Researcher: The target is a serine/threonine protein kinase from Streptomyces, possibly a single domain of it.
Target sequence: MPPEGWRRDVKTGSEVHYTSPDAAQELAAKSSLARDDLMDSWQKSEENAQQGQQYRKIRLERTTFRGHPAVVWEYTFTLQGAPWHARLLGFTVEGKSYQINTWYWPDMEAEALQTYEKVRDTFTVL
The binder is a 64-residue miniprotein.
Starting binder sequence: SDLDALLEFLQNQFYAMQLEIKRRLAKAAGGSRRERRRERRKLRKEFREFQEENQKMLERHLRQ

Predicted structure:
């Protein structure tokens, strides 16, 4: 669960967003049926991100999360002159794809990562 | 598919833009009346430009 005071917004389906009170950070959790290899899908998304403003990859790597196949994609970009840092985690458990993602204002990195890691590490499948 | 990846990217960009707008408005709330009005005008223009760029990207993909 995110810290107190965050705004919860349920999107369509199985996607929920949490926004910090100052909007310096947003978290997203979503699930879907796994259909394609996530690495291939995110490599295609990276091609689109490279058409954007000042995209810089930090990492896009296969990994494991709780013993499950996963991909981490971390990058920075500029949106209308404003810098943003993205950290995405996708993993597959029993045919379902899950993502636990955050976007944050870079000056808030220490707090943002602390919050993200707690949410990630307490996330419950099902 | 390549179209599915583009649509997912555009959706994430839309979420990021909404977050940036929220942040800028929250920051401006502590400012003067003139500063808040100026910021709202800038954001309206920036959001319109953002939407136009996304539409161009989608149109380019669909023509190819």

Modeller: Both the structures and the binding changes discussed here are computed, by a model that judges predicted interfaces; none of it is measured.

Researcher: The first candidate carries two mutations in the binder, Arg23 to Pro and Phe50 to Ala. Arg23, on helix 1, lies against the target's Ala23 and Trp105. Phe50, on helix 2, rests on the target's Leu79. What happens?

Modeller: The pair is predicted to destabilize the complex, so the parent sequence stays as it is. The model can't place this candidate reliably, which leaves no new contacts to read. Proline is a poor fit inside a helix, and alanine gives up most of phenylalanine's greasy surface; either could contribute.

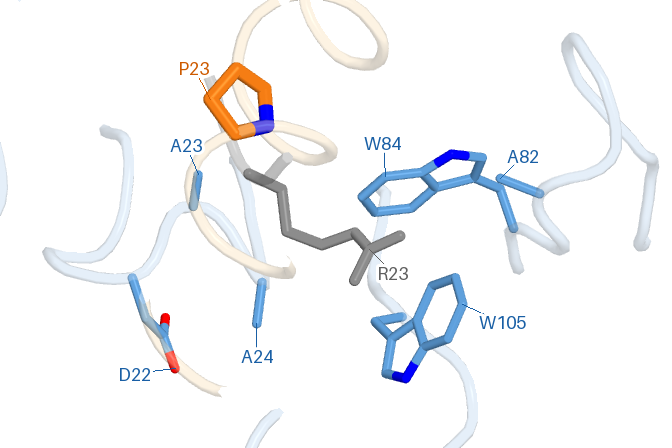
Binder Arg23 to Pro, laid onto the parent's pose, with the old side chain in gray, the new one in orange and target residues including Ala23, Trp84 and Trp105 in blue. The close-ups each come from a single predicted structure, whose polar contacts are dashed; a bond that most other predictions lack is treated as absent in the text.

Researcher: Next, Asp2 to Ala and Glu46 to Lys. Asp2, near the start of helix 1, forms a salt bridge with the target's Lys44, and Glu46 on helix 2 sits against the target's Gln80. Does either matter?

Modeller: Together they leave predicted binding about unchanged, and the parent sequence is kept. Ala2 has only a faint contact with Lys44, and Lys46 only a faint one with Gln80. The likely reading is that the salt bridge at this end of the helix adds little.

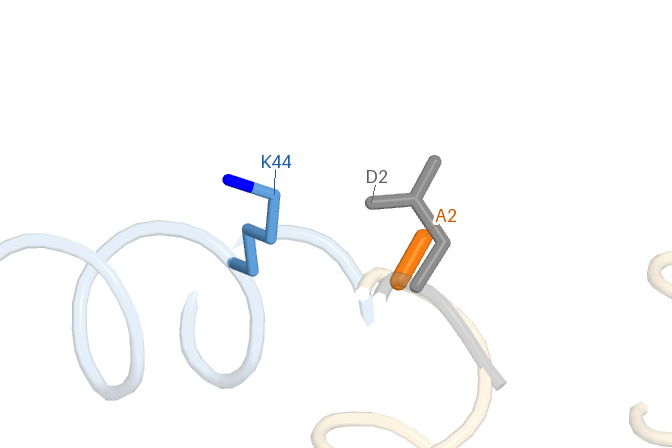
Binder Asp2 to Ala beside the target's Lys44.

Researcher: Now three at once on helix 1: Asp2 to Glu, Leu6 to Ile and Arg24 to Ala. Asp2 has its salt bridge with the target's Lys44, Leu6 covers the target's Asn48, and Arg24 has no steady partner.

Modeller: This candidate comes out behind in the prediction, and the parent sequence stands. The binder has no dependable placement, so its contacts are unknown. The first two swaps are mild and the third removes a side chain without a steady partner, so the parent's contacts don't explain the loss.

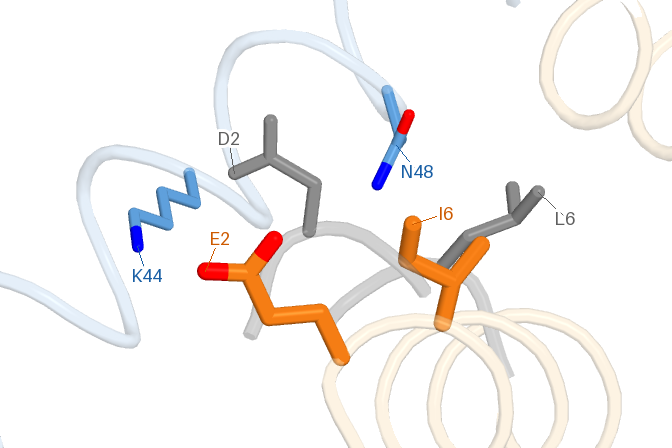
Binder Asp2 to Glu and Leu6 to Ile, laid onto the parent's pose, near the target's Lys44 and Asn48.

Researcher: Consider Glu8 to Leu with Ala26 to Ser, both on helix 1. Glu8 makes a salt bridge with the target's Lys30, a strand residue. Ala26 has only a marginal contact with the target's Asp22.

Modeller: The two are predicted to impair binding, so neither is carried forward. Again the model offers no trustworthy pose. Leucine can't pair with Lys30's positive charge, which probably counts against it, though the serine isn't tested separately.

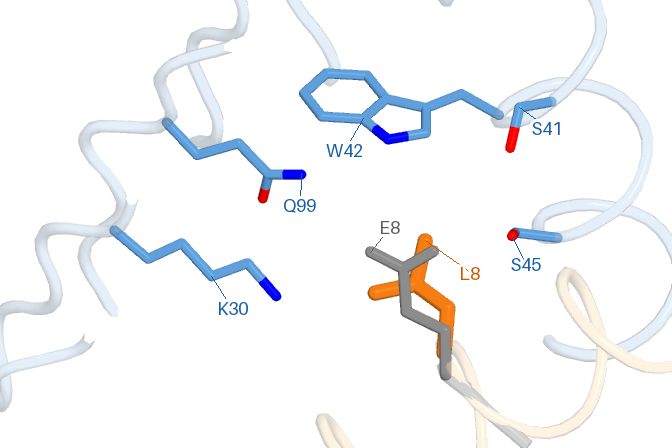
Binder Glu8 to Leu, with target residues including Lys30, Ser45 and Gln99.

Researcher: What about Leu6 to Ser and Arg23 to Trp? Leu6 covers the target's Asn48, while Arg23 lies along the target's Ala23 and Trp105.

Modeller: Predicted binding is worse, and the parent sequence is unchanged. No pose is reliable enough to show where Ser6 or Trp23 goes. Serine is smaller and more polar than leucine, and tryptophan lacks arginine's charge, but the two effects can't be separated.

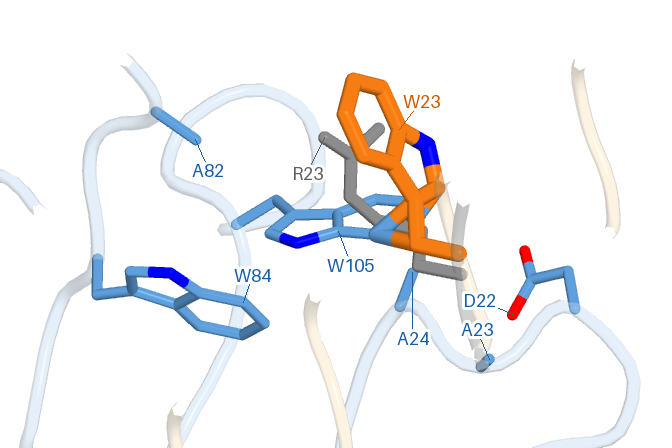
Binder Arg23 to Trp, with target residues including Ala23, Ala24 and Trp105.

Researcher: Leu19 to Tyr comes with Glu46 to Arg. In the parent, Leu19 sits mid-helix 1 and touches the target's Ala23, Gln25, Glu26, Trp84 and Trp103. Glu46 lies against the target's Gln80.

Modeller: That candidate is predicted to destabilize the complex, and the parent sequence remains. Its placement is too uncertain to give contacts. Tyrosine is bulkier than leucine and may not fit so crowded a spot, though Arg46 could share the blame.

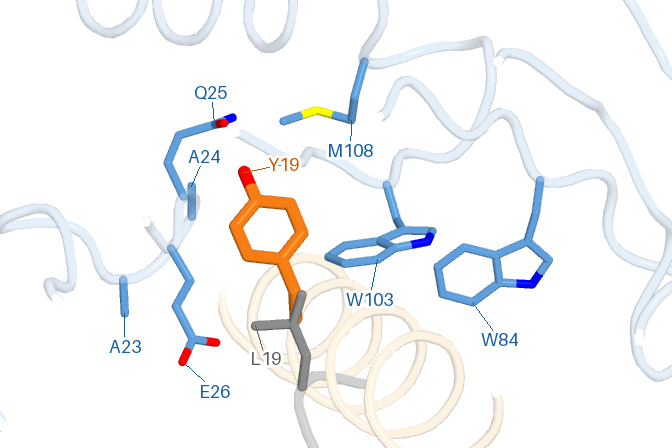
Binder Leu19 to Tyr among target residues including Ala23, Glu26, Trp84 and Trp103.

Researcher: Position 19 again: Leu19 to Glu, with Arg23 to Leu one helical turn on. The old residues touch the same target groups, Leu19 at Ala23, Gln25, Glu26 and the two tryptophans, Arg23 at Ala23 and Trp105.

Modeller: It falls behind the parent sequence in the prediction, and neither mutation is kept. The pose is again unreliable. A glutamate here would probably sit near the target's Glu26, where like charges repel, while Leu23 gives up a positive charge. Which matters more is open.

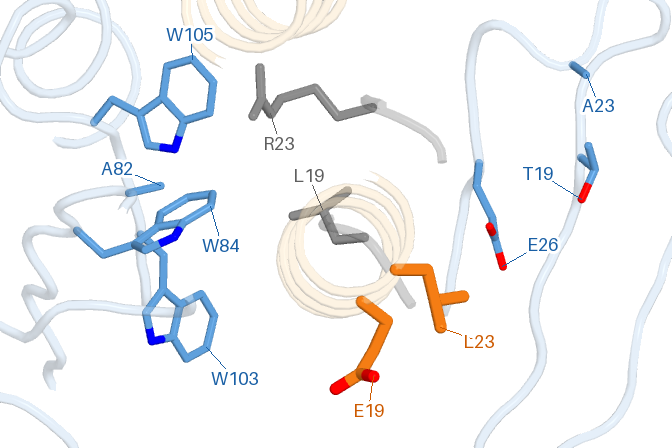
Binder Leu19 to Glu and Arg23 to Leu, with target residues including Glu26, Trp84 and Trp105.

Researcher: Then Tyr15 to Gln with Ala26 to Glu. Tyr15, on helix 1, rests on the target's Lys11, Glu15 and His17, and Ala26 just reaches the target's Asp22.

Modeller: The prediction is for poorer binding, and the parent sequence holds. With no firm placement, the new contacts can't be described. Glutamine loses the aromatic ring without adding a charge, and Glu26 would bring a negative charge towards Asp22; each is a plausible cost.

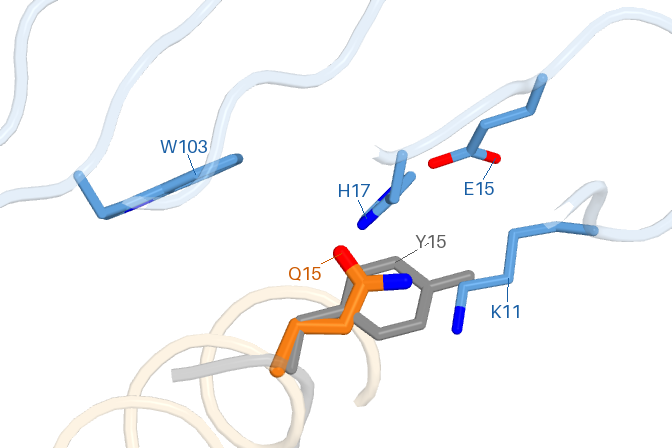
Binder Tyr15 to Gln, laid onto the parent's pose, near the target's Lys11, Glu15 and His17.

Researcher: Three helix 1 mutations follow: Gln11 to Arg, Tyr15 to Arg and Leu19 to Ala. Gln11 has no steady target contact. Tyr15 touches the target's Lys11, Glu15 and His17, and Leu19 has its cluster around the target's Ala23, Glu26, Trp84 and Trp103.

Modeller: This trio comes out behind, so the parent sequence is still the starting one. The model settles on no clear pose. With three mutations together and no contacts to compare, the cause can't be assigned to any one of them.

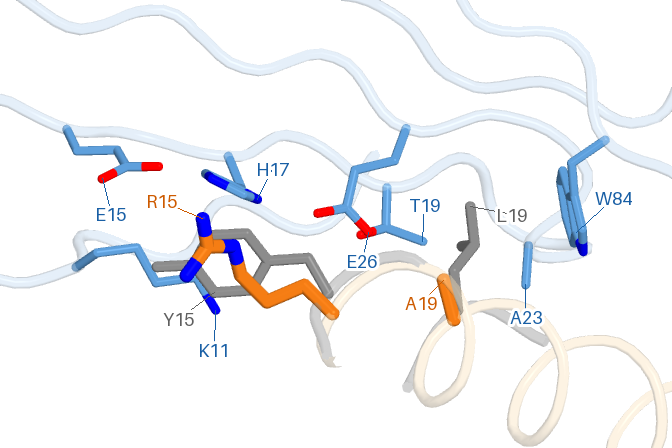
Binder Tyr15 to Arg and Leu19 to Ala, laid onto the parent's pose, with target residues including Glu15, His17, Glu26 and Trp84.

Researcher: Tyr15 to Arg returns, now beside Ala16 to Leu. Tyr15 has the contacts just described, and Ala16 touches the target's Phe77.

Modeller: Here the complex is predicted to be far more stable, and both mutations enter the parent sequence. Arg15 lies against His17. Leu16 keeps Phe77 and adds the target's Trp84 and Trp103, so a larger greasy side chain meeting more aromatic surface is the likeliest reason. The two aren't tested apart, so Arg15 may contribute.

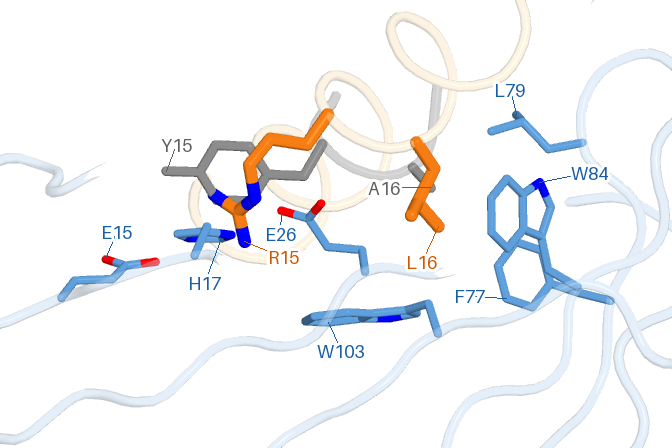
Binder Tyr15 to Arg and Ala16 to Leu, with target residues including His17, Phe77, Trp84 and Trp103.

Researcher: From that new parent sequence, Met17 to Asn and Glu46 to His. Met17 covers the target's Leu79 and Gln80; Glu46 now has only a slight contact with Gln80.

Modeller: The candidate is predicted to impair binding, and the parent sequence is retained. Asn17 keeps just a weak touch on Leu79 and Gln80, and His46 does no more than Glu46 did. Asparagine is shorter and more polar than methionine, which probably suits Leu79 less well.

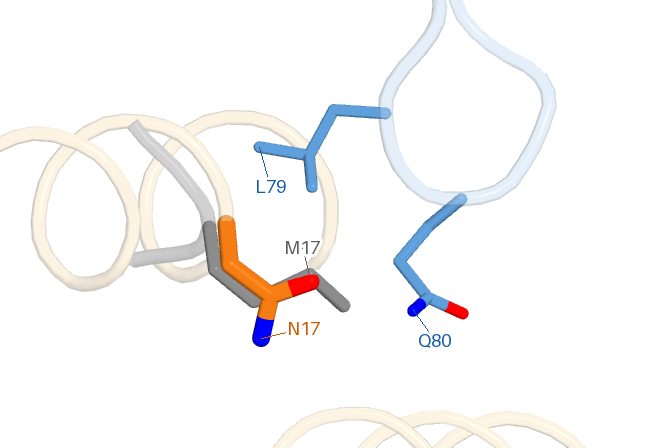
Binder Met17 to Asn beside the target's Leu79 and Gln80.

Researcher: Leu6 to Ile is back, paired with Met57 to Ser on helix 2. Leu6 sits on the target's Asn48, and Met57 on the target's Asn48 and Gln51.

Modeller: Predicted binding drops, so the parent sequence doesn't change. Ile6 touches both Lys44 and Asn48, and Ser57 hydrogen-bonds to Asn48. Elsewhere, though, the binder's Met17 loses Leu79, and its Leu19 loses Ala23 and Trp84. That lost contact may outweigh the local gains, whichever mutation causes it.

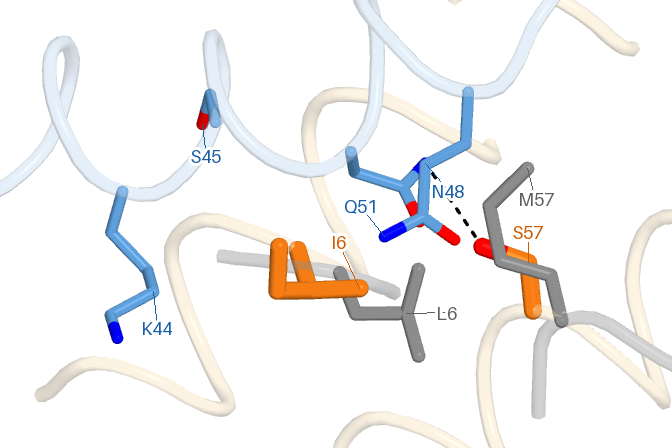
Binder Leu6 to Ile and Met57 to Ser, with the target's Lys44, Ser45, Asn48 and Gln51.

Researcher: Next come Asp4 to Glu, Asn12 to Asp and Leu19 to Ala, all on helix 1. Asp4 has no steady target contact, Asn12 touches the target's Trp103, and Leu19 touches the target's Thr19, Ala23, Glu26 and Trp84.

Modeller: This one is predicted to destabilize the complex strongly, and none of the three is kept. There is no credible pose to interpret. The parent's contacts don't account for so large a drop, and the three mutations remain tangled together.

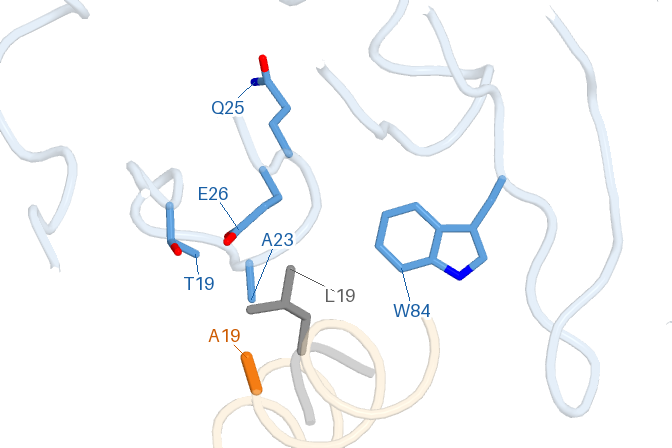
Binder Leu19 to Ala, laid onto the parent's pose, with target residues including Ala23, Glu26 and Trp84.

Researcher: Another triple: Phe14 to Glu, Glu20 to Ser and Glu46 to Gln. Phe14 has no steady target contact. Glu20 touches the target's Leu79, Ala82 and Trp84 and hydrogen-bonds to Trp84. Glu46 only grazes the target's Gln80.

Modeller: The triple comes out ahead in the prediction and joins the parent sequence. Ser20 keeps the hydrogen bond to Trp84 but drops the other contacts, Gln46 settles against Gln80, and Glu14 still has no steady partner. The binder's unmutated Arg23 also gains a salt bridge with the target's Asp107, and that pairing of opposite charges may help. No single mutation can be credited.

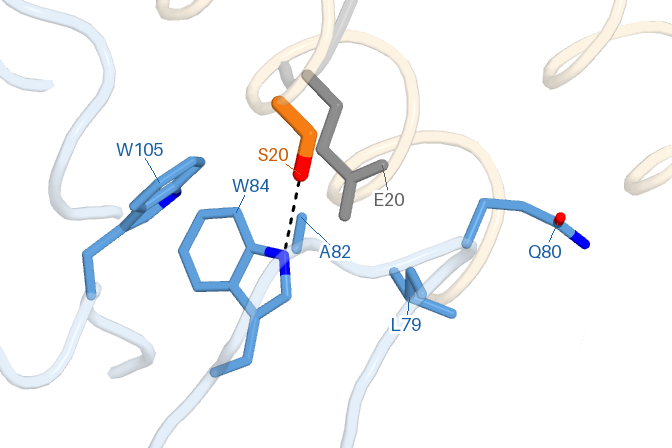
Binder Glu20 to Ser, with target residues including Leu79, Ala82 and Trp84.

Researcher: With those in place, Phe9 to Val and Lys27 to Tyr. Phe9, on helix 1, covers the target's Asn48 and Ala49. Lys27 is at the edge, just reaching the target's Asp107.

Modeller: Binding is predicted to suffer, leaving the parent sequence intact. Val9 touches Ser45 and Asn48 but no longer Ala49, while Tyr27 is as marginal as the lysine. Valine's smaller surface is a likely factor. Contacts from the binder's Arg24, Gln46 and Arg60 also disappear.

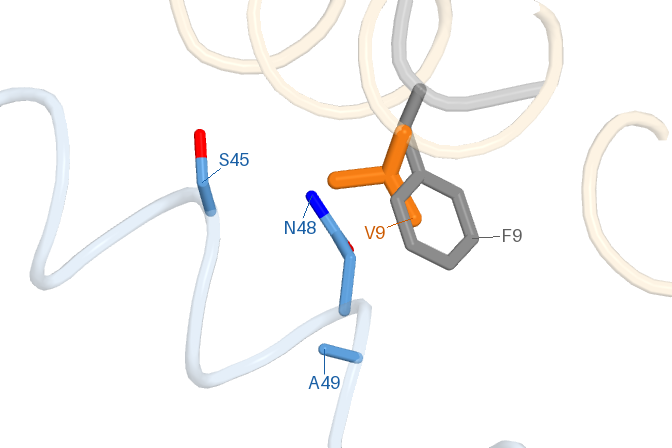
Binder Phe9 to Val, with the target's Ser45, Asn48 and Ala49.

Researcher: Now Leu19 to Ala, Lys22 to Arg and Arg24 to Tyr. Leu19 touches the target's Thr19, Ala23, Glu26 and Trp84. Lys22 rests on the target's Ala23, close to the like-charged Arg7. Arg24 lies on the target's Ala82 and hydrogen-bonds to the backbone of Gln80 and Gly81.

Modeller: Predicted binding is essentially level, so the parent sequence is kept. Ala19 still touches Glu26 and Trp84, Arg22 stays near Arg7, and Tyr24 trades its hydrogen bonds for contact with Ala82 and Trp105. Gains and losses may simply offset each other.

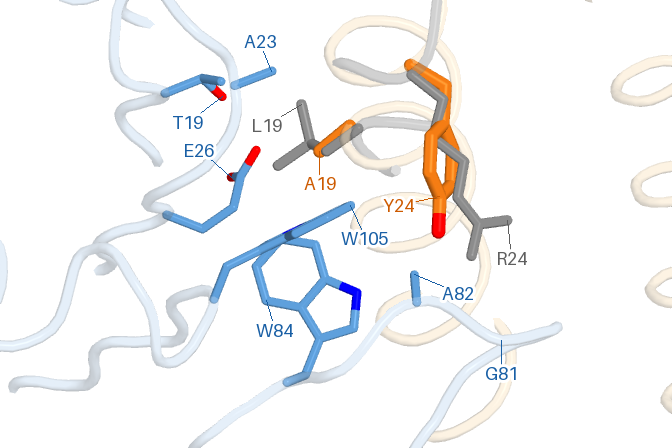
Binder Leu19 to Ala and Arg24 to Tyr, with target residues including Glu26, Ala82, Trp84 and Trp105.

Researcher: Leu19 to Asn is tried with Arg60 to Met. Leu19 has the contacts just listed, and Arg60, on helix 2, hydrogen-bonds to the target's Gln51.

Modeller: There is no clear change in the prediction, and the parent sequence carries on. Asn19 touches Ala23 and Trp84 and hydrogen-bonds to Glu26, which may make up for the lost greasy surface. Met60 finds no steady partner, so the Gln51 bond seems dispensable here.

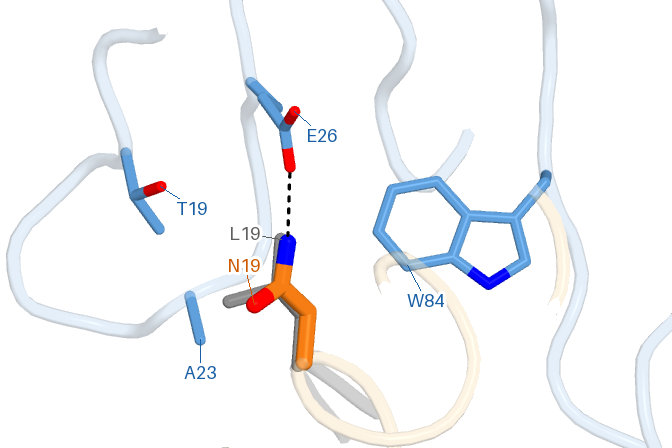
Binder Leu19 to Asn, with the target's Thr19, Ala23, Glu26 and Trp84.

Researcher: Asn12 to Asp and Leu19 to Ala appear together again, this time without the change at Asp4. Asn12 touches the target's Trp103, and Leu19 the target's Thr19, Ala23, Glu26 and Trp84.

Modeller: The pair is predicted to improve binding, and both mutations are carried forward. Asp12 keeps Trp103 and forms a salt bridge with Lys30, though it also sits near the like-charged Glu15. Ala19 retains Glu26 and Trp84. The new salt bridge is the likelier source of the gain, since Leu19 to Ala sits in an earlier candidate that came out level, but Asp12 is never tested alone.

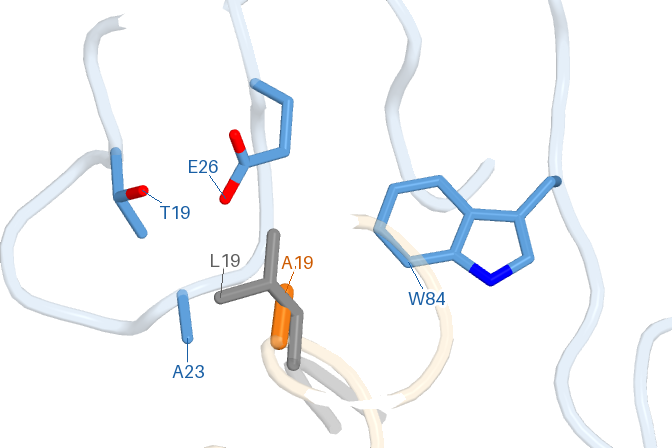
Binder Leu19 to Ala, with the target's Thr19, Ala23, Glu26 and Trp84.

Researcher: Which sequence is best overall?

Modeller: The last one, which is predicted to bind far better than the starting design. It carries Asn12 to Asp, Phe14 to Glu, Tyr15 to Arg, Ala16 to Leu, Leu19 to Ala, Glu20 to Ser and Glu46 to Gln.
Final binder sequence: SDLDALLEFLQDQERLMQASIKRRLAKAAGGSRRERRRERRKLRKQFREFQEENQKMLERHLRQ

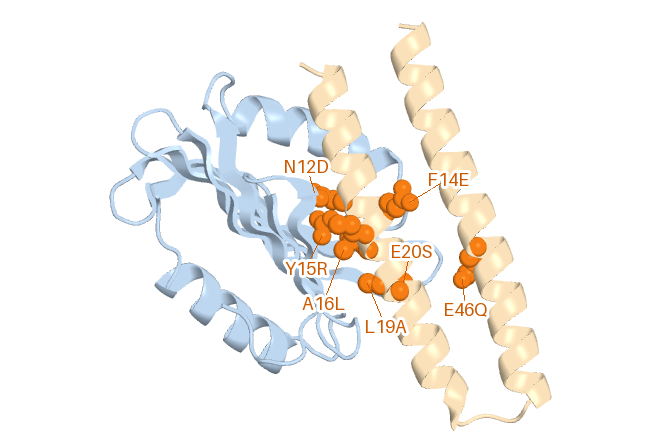
The whole final complex, target in pale blue and binder in pale orange, with the side chains that differ from the start shown as orange spheres.

Researcher: So what does this target want from a binder?

Modeller: The predictions favor a helix 1 that puts greasy bulk at its center and charge around it. Position 16 is the clearest case: leucine there reaches the target's Glu26, Phe77, Trp84 and Trp103, and it arrives with the largest predicted gain, shared with Arg15. Met17 on Leu79 and Gln80, and Phe9 on Asn48 and Ala49, also look worth keeping large and nonpolar, as the candidates that shrink them come out behind, each alongside a second mutation.

Researcher: And the charges?

Modeller: Acidic side chains at positions 8 and 12 suit the target's Lys30. Arginine at 15 pairs with Glu26 and hydrogen-bonds to His17 in the final model, but its record is mixed: it loses alongside Gln11 to Arg and Leu19 to Ala, and wins alongside Leu16. Arginine at 23 faces Asp107, and every replacement tried there, proline, tryptophan or leucine, belongs to a losing candidate.

Researcher: Where is there freedom, and what should be avoided?

Modeller: Position 19 accepts alanine or asparagine in the later parent sequences, whereas the candidates with tyrosine or glutamate lose, so small and uncharged looks safer than bulky or acidic. Position 20 needs little more than serine's hydrogen bond to Trp84. On helix 2, Phe50 on Leu79 and Gln80 seems worth keeping, and Gln46 suits Gln80, while Arg60 looks optional. Avoid proline within helix 1, and treat Asp4 to Glu warily: the candidate containing it fares far worse, yet its two companions later succeed without it, though in a different parent sequence. Most of these mutations are tried in company, so each lesson is a lead to test, not a settled rule.